# Fitting a minibinder to UPF0102 protein DealDRAFT_1984

How does a small helical protein cover a surface where aromatic rings lie among charged side chains? This site on UPF0102 protein DealDRAFT_1984 poses that problem: burying a ring is generally favorable, while burying a charge is costly unless a polar partner replaces the lost water.

Target sequence: MKTLGQKGEELAVDHLRRAGYLILARNWRCERGEIDIVAKAGNILVFVEVKTRRSSRLGTPQEAVDFRKQEKLRHLAYRFINATGITAAEYRFDVAAVNAKNNTVTIIKNAF

Starting 74-residue binder: MAKRFSKKQRALIVFLAESAARSVRRARRRGDLGEITRLAIRSMVELFEEAGEEDVAEELIREFRKAMRRSRRR

Modelled complex:
Amino acid sequence: MKTLGQKGEELAVDHLRRAGYLILARNWRCERGEIDIVAKAGNILVFVEVKTRRSSRLGTPQEAVDFRKQEKLRHLAYRFINATGITAAEYRFDVAAVNAKNNTVTIIKNAF
Amino acid sequence: MAKRFSKKQRALIVFLAESAARSVRRARRRGDLGEITRLAIRSMVELFEEAGEEDVAEELIREFRKAMRRSRRR
């Protein structure tokens, strides 16, 4: 049985794959939290936060990721790289905005 | 003694610092500069210090200040 959040993540993964991303990890966890998706886009290691929205359009950065979450994700990216040894020439944080009403995905590249 | 970072560690630290600087620039465009700037770097430094990575925290601060001085897409 899939929750709405699980469905949103699967839509994001499918979208990323069609866009040529290589999925390296899903729901990577450590004691400080988790990263929803880790992927590669060519030579770029990309950390992706999945945000599943209700049908309403807020259109603000707070809907995507707030400052405290951004700081946590920066630390988690550091932890991921040290724990796995996976590195790249470049790094990026993306947001996968999933609209739960119509099952569409928008990738906001370099979101923070 | 000065901490040496590998080429890969330095690239990651620079990336994280530049990412934090972008967050501050976005807050500045909204007129919300001072408090968010302090919260962004201070909280991240605490996370690294709690993990025993004080040298990384110090280097992150240095690189963040550099990124803020270079502050523009032109």

Every structure and outcome here comes from computational prediction, with nothing measured in an experiment. Each step mutates the running best, initially the starting binder, and its mutations carry forward only if the design improves.

## Step 1: S19N + S23Q

Q: On binder helix 1, Ser19 hydrogen-bonds to target Arg74 and the Phe112 backbone, while Ser23 bonds to target Gln70 and Arg74 and touches Phe67. Does S19N + S23Q make the binder less sticky?

A: Yes, it is predicted to be less sticky. Asn19 keeps both partners but loses a backbone hydrogen bond, and Gln23 retains only target Gln70. The longer amides may fit poorly where the helix runs close to the target.

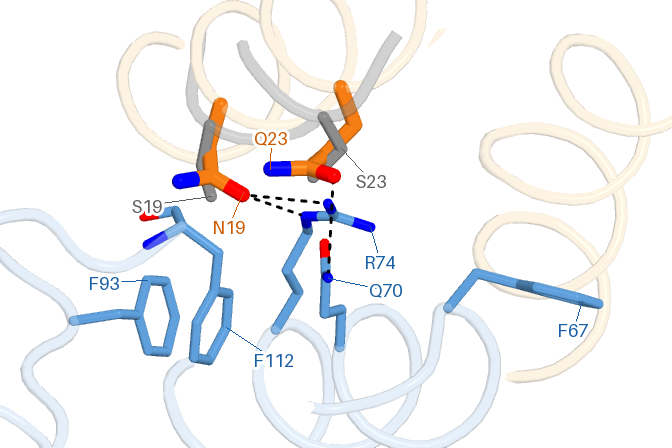
S19N and S23Q near target Gln70, Arg74 and Phe112, with old side chains gray, new ones orange and target residues blue. Throughout, dashed lines are the polar contacts of just the one model drawn; the text goes by what most predictions agree on, which may be fewer bonds.

## Step 2: A40R + L47S

Q: On binder helix 2, Ala40 grazes target Glu71, and Leu47 rests against target Lys72 and His75. Is A40R + L47S worth synthesizing for tighter binding?

A: No, it is predicted to bind worse. Arg40 reaches target Phe67, and Ser47 hydrogen-bonds to target Arg32 and His75. These gains may not repay the loss of leucine's nonpolar packing.

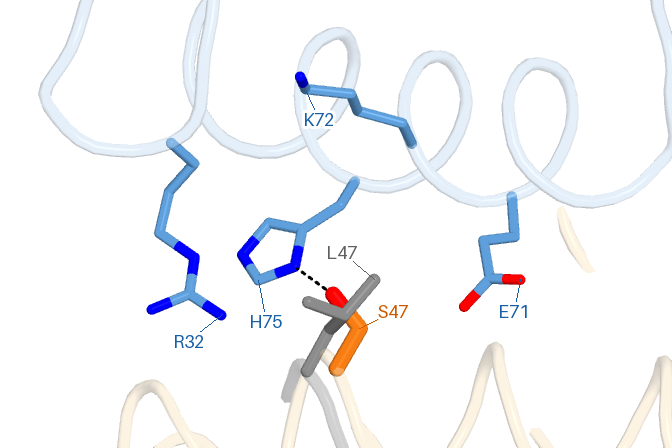
L47S beside target Arg32, Lys72 and His75.

## Step 3: R30V + M44D

Q: Binder loop residue Arg30 has no lasting target contact, while Met44 on helix 2 leans on target Arg74. Is R30V + M44D an upgrade?

A: No, a predicted downgrade. Val30 stays uninvolved. Asp44 forms a salt bridge with target Arg74 but also sits near target Glu71, and repulsion between the acids plausibly outweighs the bridge.

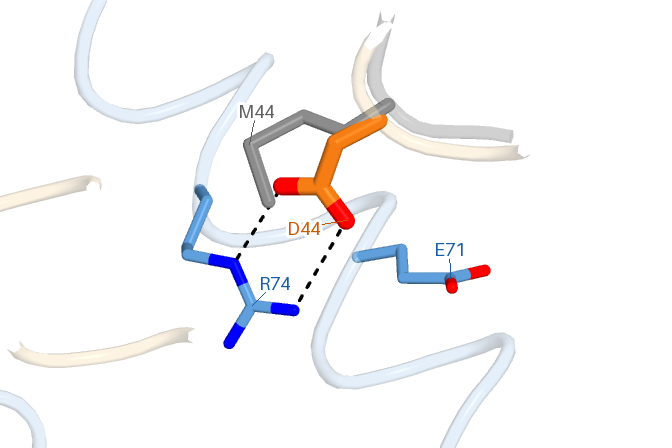
M44D with target Glu71 and Arg74.

## Step 4: R26E + M44W

Q: Arg26 on binder helix 1 hydrogen-bonds to the backbone of target Ala111, and Met44 touches target Arg74. Could R26E + M44W cost the binder some grip?

A: No, the modelled grip stays about as before. Glu26 loses the backbone bond, while Trp44 contacts and hydrogen-bonds to target Glu71. The loss and gain may cancel, or both may be small.

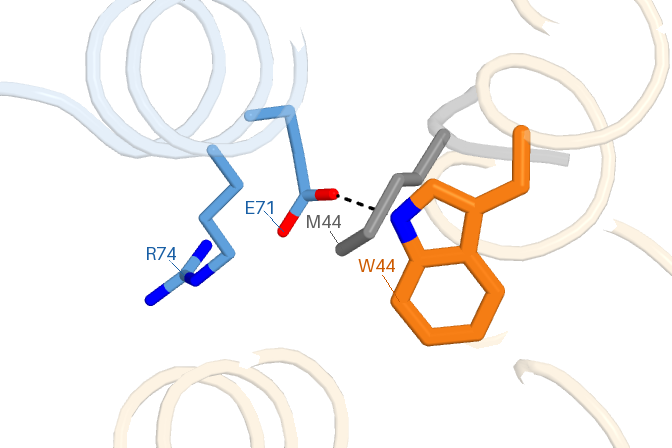
M44W with target Glu71 and Arg74.

## Step 5: I36V + L47W

Q: On binder helix 2, Ile36 touches target Phe67, and Leu47 lies against target Lys72 and His75. With I36V + L47W, does the binder become less sticky?

A: No, it is predicted to become stickier, and both mutations enter the running best. Val36 still touches target Phe67, while Trp47 keeps leucine's partners and adds target Arg32. A broad indole suits such cationic neighbors and may explain the gain, though neither mutation is tested alone.

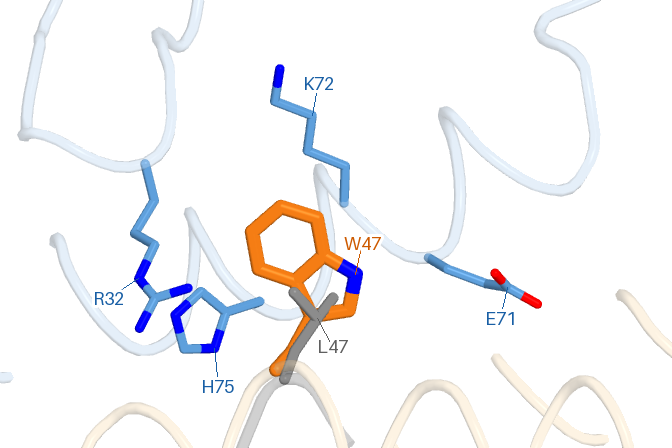
L47W among target Arg32, Lys72 and His75.

## Step 6: S19N + S23Q

Q: In the new running best, Ser19 hydrogen-bonds to target Arg74, and Ser23 engages target Phe67, Gln70 and Arg74. Is S19N + S23Q worth making on this background?

A: No, its computed binding is far worse. Asn19 bonds to target Arg74 and the Phe112 backbone and touches Phe93, but Gln23 only skims the surface. Binder Leu16 and Val24 also lose packing, suggesting that the larger residues unsettle helix 1.

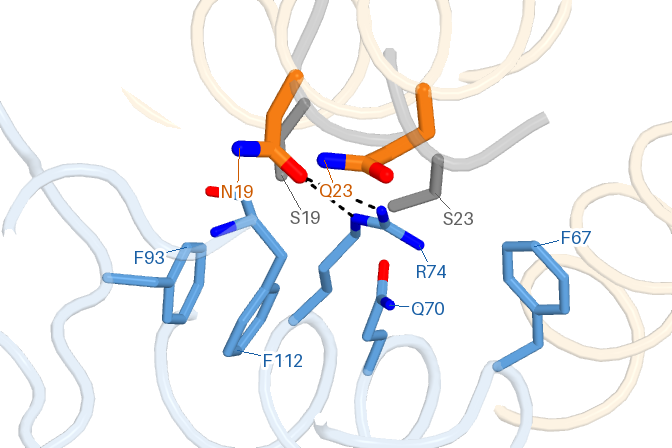
S19N and S23Q facing target Phe67, Gln70, Arg74 and Phe93.

## Step 7: L12G + S19N

Q: Leu12 on binder helix 1 nestles among target Tyr78, Ile81 and Tyr91, and Ser19 bonds to target Arg74. Is L12G + S19N an upgrade?

A: No, it is modelled as a downgrade. Asn19 keeps its bond to target Arg74, but Gly12 leaves the hydrophobic patch nearly uncovered. Binder Lys8 and Gln9 pick up target Asn82, apparently too little compensation for the missing leucine.

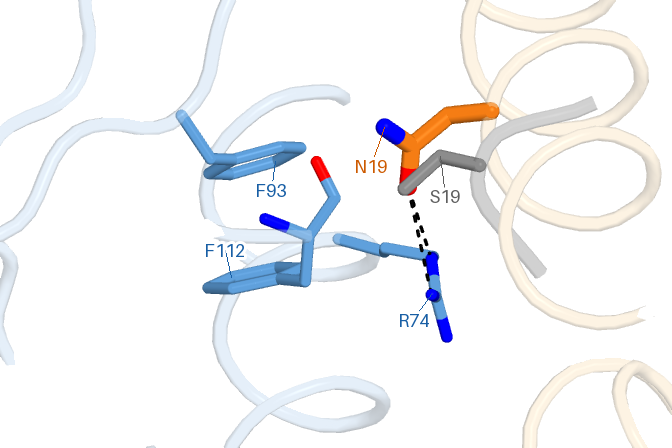
S19N near target Arg74, Phe93 and Phe112.

## Step 8: L12G + A27Q

Q: Binder Leu12 covers target Tyr78, Ile81 and Tyr91, while Ala27, farther along helix 1, has no consistent partner. Could L12G + A27Q loosen the grip?

A: Yes, the predicted grip loosens greatly. The binder cannot be placed reliably, so its new contacts are unknown. Glycine removes a hydrophobic side chain and tends to destabilize helices, and either effect could contribute.

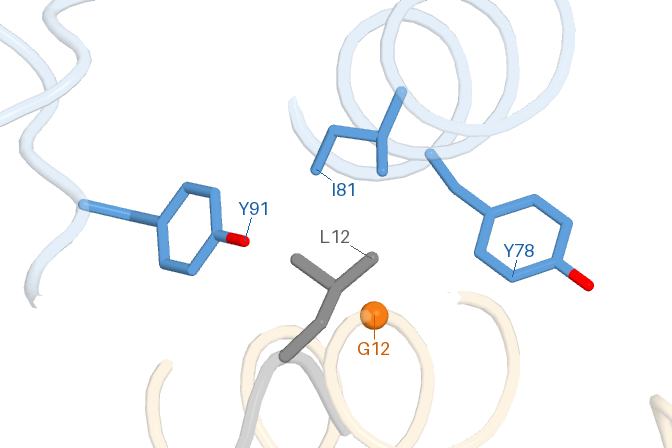
L12G with target Tyr78, Ile81 and Tyr91.

## Step 9: S23Q + E59R

Q: Binder Ser23 touches target Phe67 and bonds to Gln70 and Arg74, while Glu59 on helix 3 lacks a regular partner. Does S23Q + E59R make the binder less sticky?

A: Yes, less sticky in the prediction. Arg59 finds no partner. Gln23 bonds to target Arg74 and the Phe67 backbone but no longer to Gln70, and binder Val24 slips off target Phe67. Every design with Gln23 has lost ground, suggesting that this position needs a small residue.

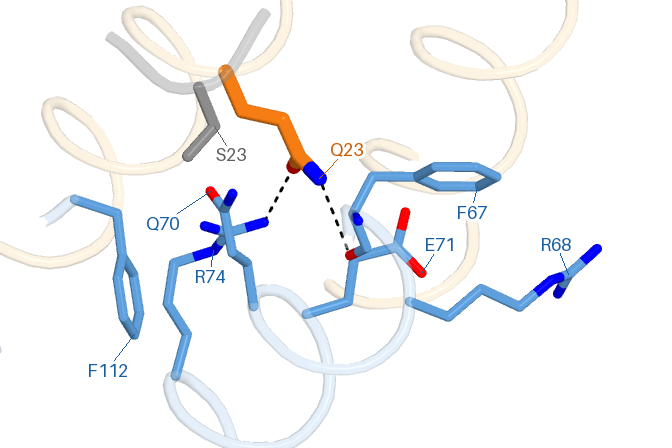
S23Q near target Phe67, Gln70 and Arg74.

## Step 10: R28L + D32T

Q: Neither Arg28 on binder helix 1 nor Asp32 in the following loop touches the target consistently. Is R28L + D32T worth synthesizing for tighter binding?

A: No, it is expected to bind far worse. Leu28 and Thr32 also lack stable partners, so the contacts do not explain the drop. An effect on the binder's own fold is one possibility.

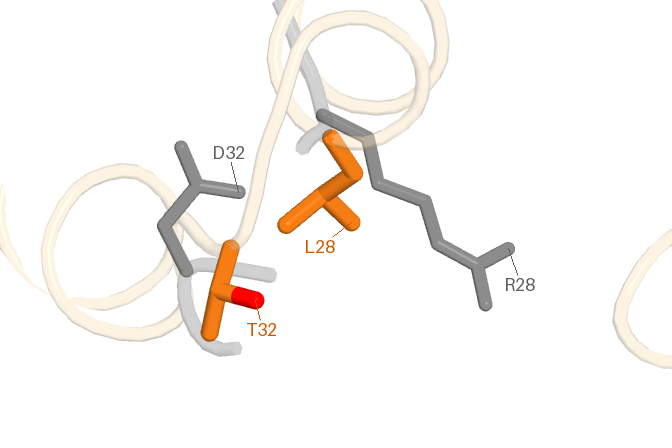
R28L and D32T, with no target residue near enough to draw.

## Step 11: K8P + K66R

Q: Lys8 on binder helix 1 touches target Thr87, while Lys66 on helix 3 has no lasting contact. Is K8P + K66R an upgrade?

A: No, a large predicted downgrade. Pro8 still touches target Thr87 and Arg66 remains uninvolved, but binder Leu16, Ala20 and Val24 each lose packing. Proline lacks a backbone amide hydrogen and may distort the helix that carries them.

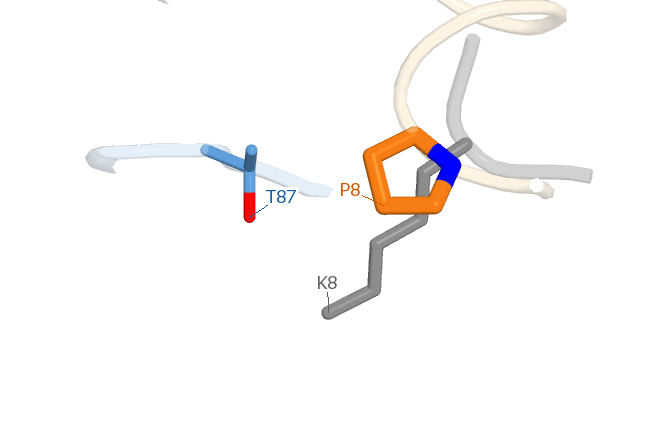
K8P beside target Thr87.

## Step 12: L16Y + E50D

Q: Leu16 on binder helix 1 sits against target Arg74, Tyr78 and Phe93, and Glu50 on helix 2 brushes target Arg32. Could L16Y + E50D cost some grip?

A: No, the computed grip is essentially unchanged. Tyr16 trades target Phe93 for His75 and keeps the other partners, while Asp50 makes no stable contact. There seems to be room for a ring at position 16, with no evident reward.

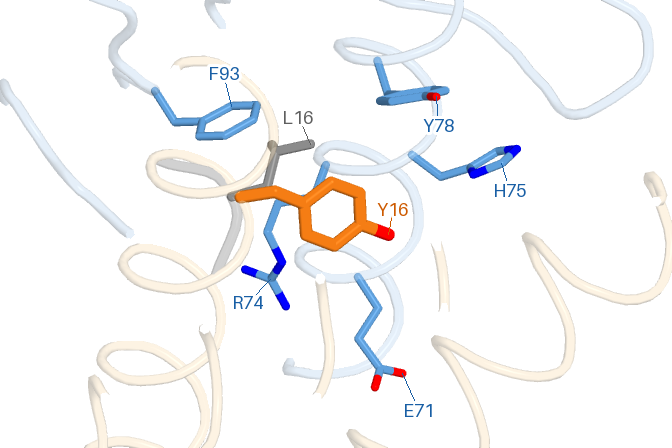
L16Y among target Arg74, His75, Tyr78 and Phe93.

## Step 13: L12M + R26V

Q: Binder Leu12 contacts target Tyr78, Ile81 and Tyr91, and Arg26 bonds to the backbone of target Ala111. With L12M + R26V, is the binder less sticky?

A: Yes, it is predicted to be much less sticky. Met12 misses target Tyr91, and Val26 cannot make the hydrogen bond. Losing Arg26 is tolerated in step 4, which casts suspicion on Met12, although Trp44 may compensate in that design.

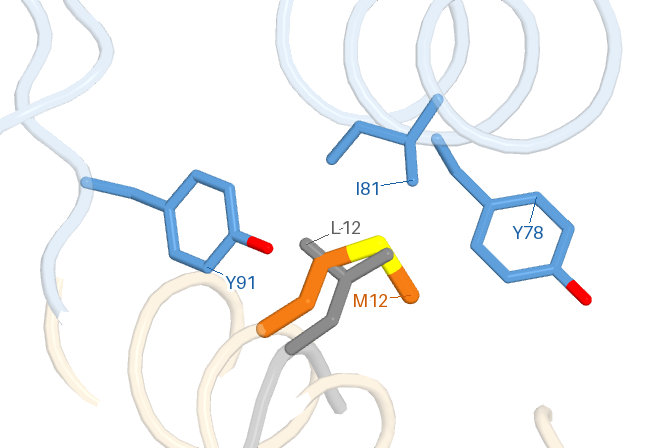
L12M with target Tyr78, Ile81 and Tyr91.

## Step 14: L12Y + F48D

Q: Binder Leu12 occupies the same hydrophobic patch, and Phe48 on helix 2 lies against target His75 and Tyr78. Is L12Y + F48D worth making for tighter binding?

A: No, its modelled binding is worse. Tyr12 keeps leucine's partners and hydrogen-bonds to target Asn82. However, Asp48 disengages, and binder Trp47 leaves target Arg32 and Lys72 for Arg74. Replacing an interface ring with a short acid is the likelier cause.

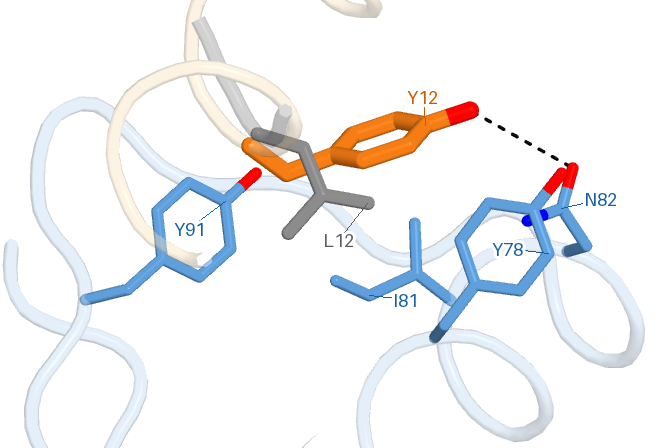
L12Y near target Tyr78, Ile81, Asn82 and Tyr91.

## Step 15: F48Y + E59R

Q: Binder Phe48 meets target His75 and Tyr78, while Glu59 has no consistent partner. Is F48Y + E59R an upgrade?

A: Yes, a predicted upgrade, and both mutations join the running best. Tyr48 keeps the same partners and Arg59 gains none, so the contacts leave the improvement unexplained. The added hydroxyl may suit its polar aromatic neighbors, but the charge reversal at position 59 could also matter.

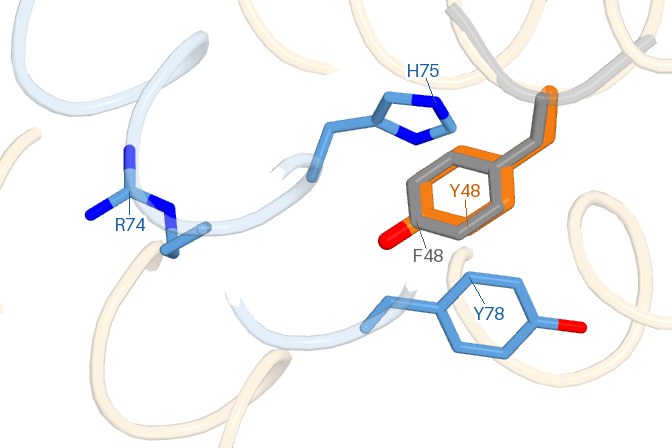
F48Y with target Arg74, His75 and Tyr78.

## Step 16: S43R + W47M

Q: On binder helix 2, Ser43 hydrogen-bonds to target Glu71, and Trp47 spans target Arg32, Lys72 and His75. Could S43R + W47M weaken the grip?

A: Yes, the predicted grip loosens. Arg43 touches target Glu71 without the hydrogen bond and approaches the like charge of target Arg68. Met47 reaches only target Glu71 and His75. Repulsion and reduced coverage may both contribute.

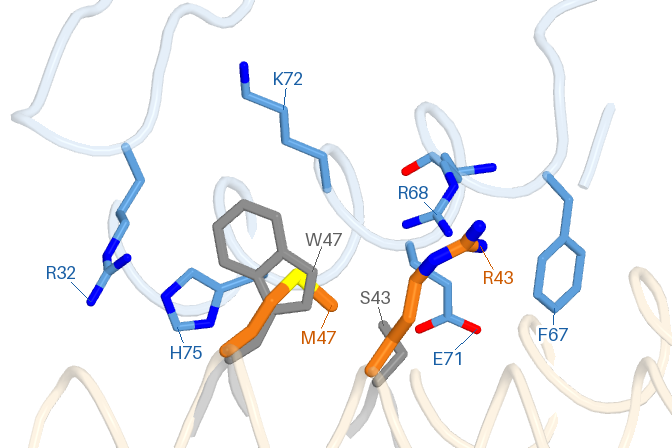
S43R and W47M near target Arg32, Arg68, Glu71 and His75.

## Step 17: K8P + T37V

Q: Binder Lys8 now only grazes target Thr87, and Thr37 on helix 2 has no regular contact. Does K8P + T37V leave the binder less sticky?

A: Yes, it is computed to be less sticky. Pro8 rests on target Thr87, and Val37 stays unengaged. These contacts show no obvious fault, but another decline with Pro8 supports a backbone penalty.

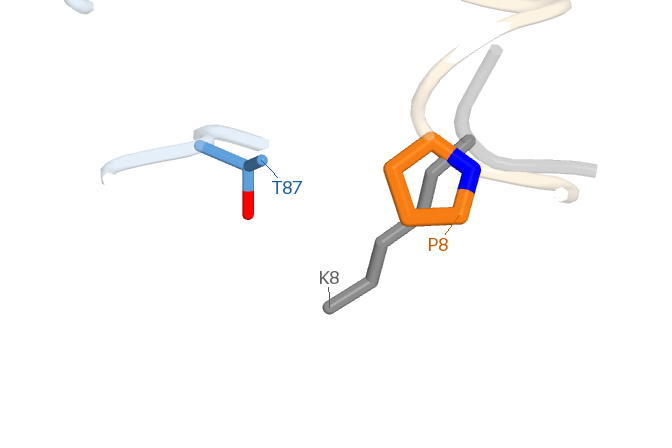
K8P next to target Thr87.

## Step 18: R22K + E50D

Q: Arg22 on binder helix 1 bonds to the backbone of target Phe112, and Glu50 now forms a salt bridge with target Arg32. Is R22K + E50D worth synthesizing for tighter binding?

A: Probably not, as predicted binding looks unchanged. Lys22 hydrogen-bonds to target Asn110 and touches Phe112, while Asp50 keeps the bridge. Both mutations preserve charge, which may be why they are tolerated.

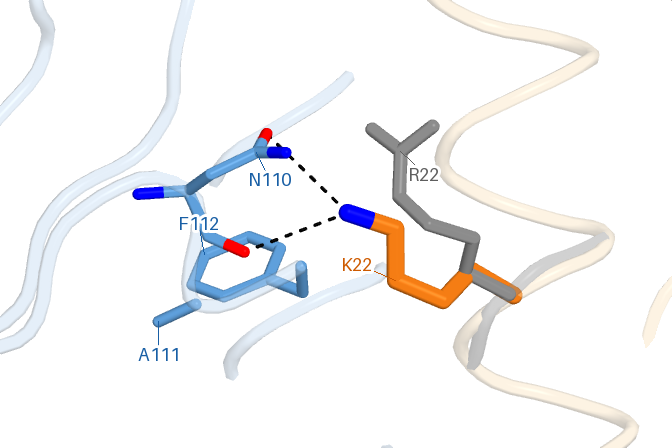
R22K near target Asn110, Ala111 and Phe112.

## Step 19: K8T + L39Y

Q: Binder Lys8 brushes target Thr87, and Leu39 on helix 2 just reaches target Glu71. Is K8T + L39Y an upgrade?

A: No, more of a sidegrade in the prediction. Thr8 sits against target Thr87, while Tyr39 contacts target Phe67 and Arg68 and hydrogen-bonds to the latter. These additions may be too peripheral to matter.

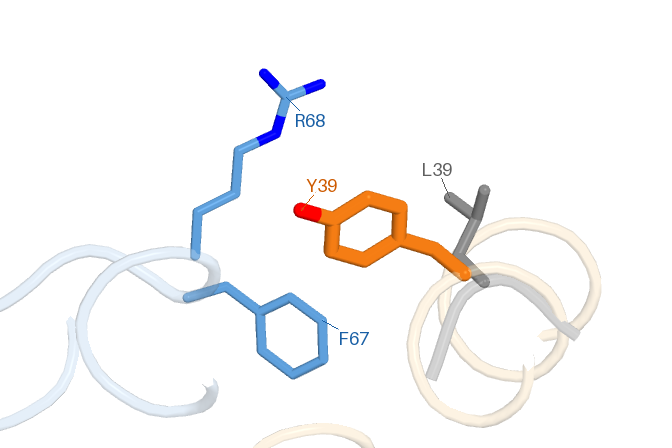
L39Y beside target Phe67 and Arg68.

## What this target wants from a binder

The overall best is the design from step 15. It carries I36V + L47W + F48Y + E59R, has a confidently modelled interface, and is predicted to bind better than the start.

Final sequence: MAKRFSKKQRALIVFLAESAARSVRRARRRGDLGEVTRLAIRSMVEWYEEAGEEDVAERLIREFRKAMRRSRRR

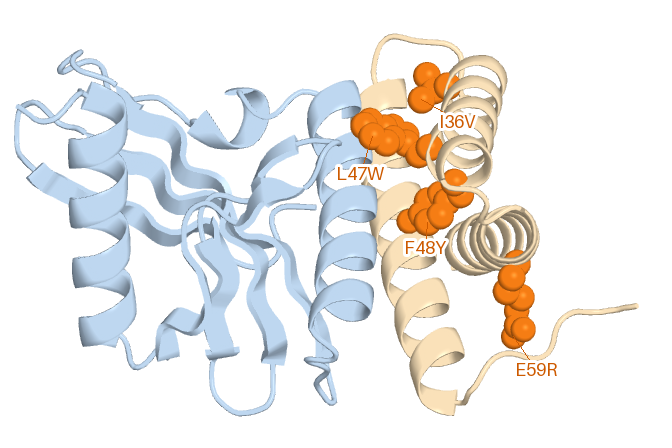
The whole final complex, with the target pale blue, the binder pale orange and side chains changed from the start as orange spheres.

On binder helix 1, the predictions favor a hydrophobic face of Leu12, Phe15 and Leu16 over target Tyr78, Ile81, Tyr91 and Phe93. Next come small hydrogen-bonding residues, Ser19 and especially Ser23, around target Gln70 and Arg74.

On helix 2, they favor aromatics: Trp47 across target Arg32, Lys72 and His75, and Tyr48 against target His75 and Tyr78. A small polar Ser43 partners target Glu71, and a nonpolar Val36 meets target Phe67. Because mutations come in pairs, these individual preferences are inferences.

The predictions disfavor designs with proline at binder position 8, glycine or methionine at 12, glutamine at 23, arginine at 43, aspartate at 44 or 48, or serine or methionine at 47. They also favor leaving binder Arg28 and Asp32 in place, even though neither holds the target directly.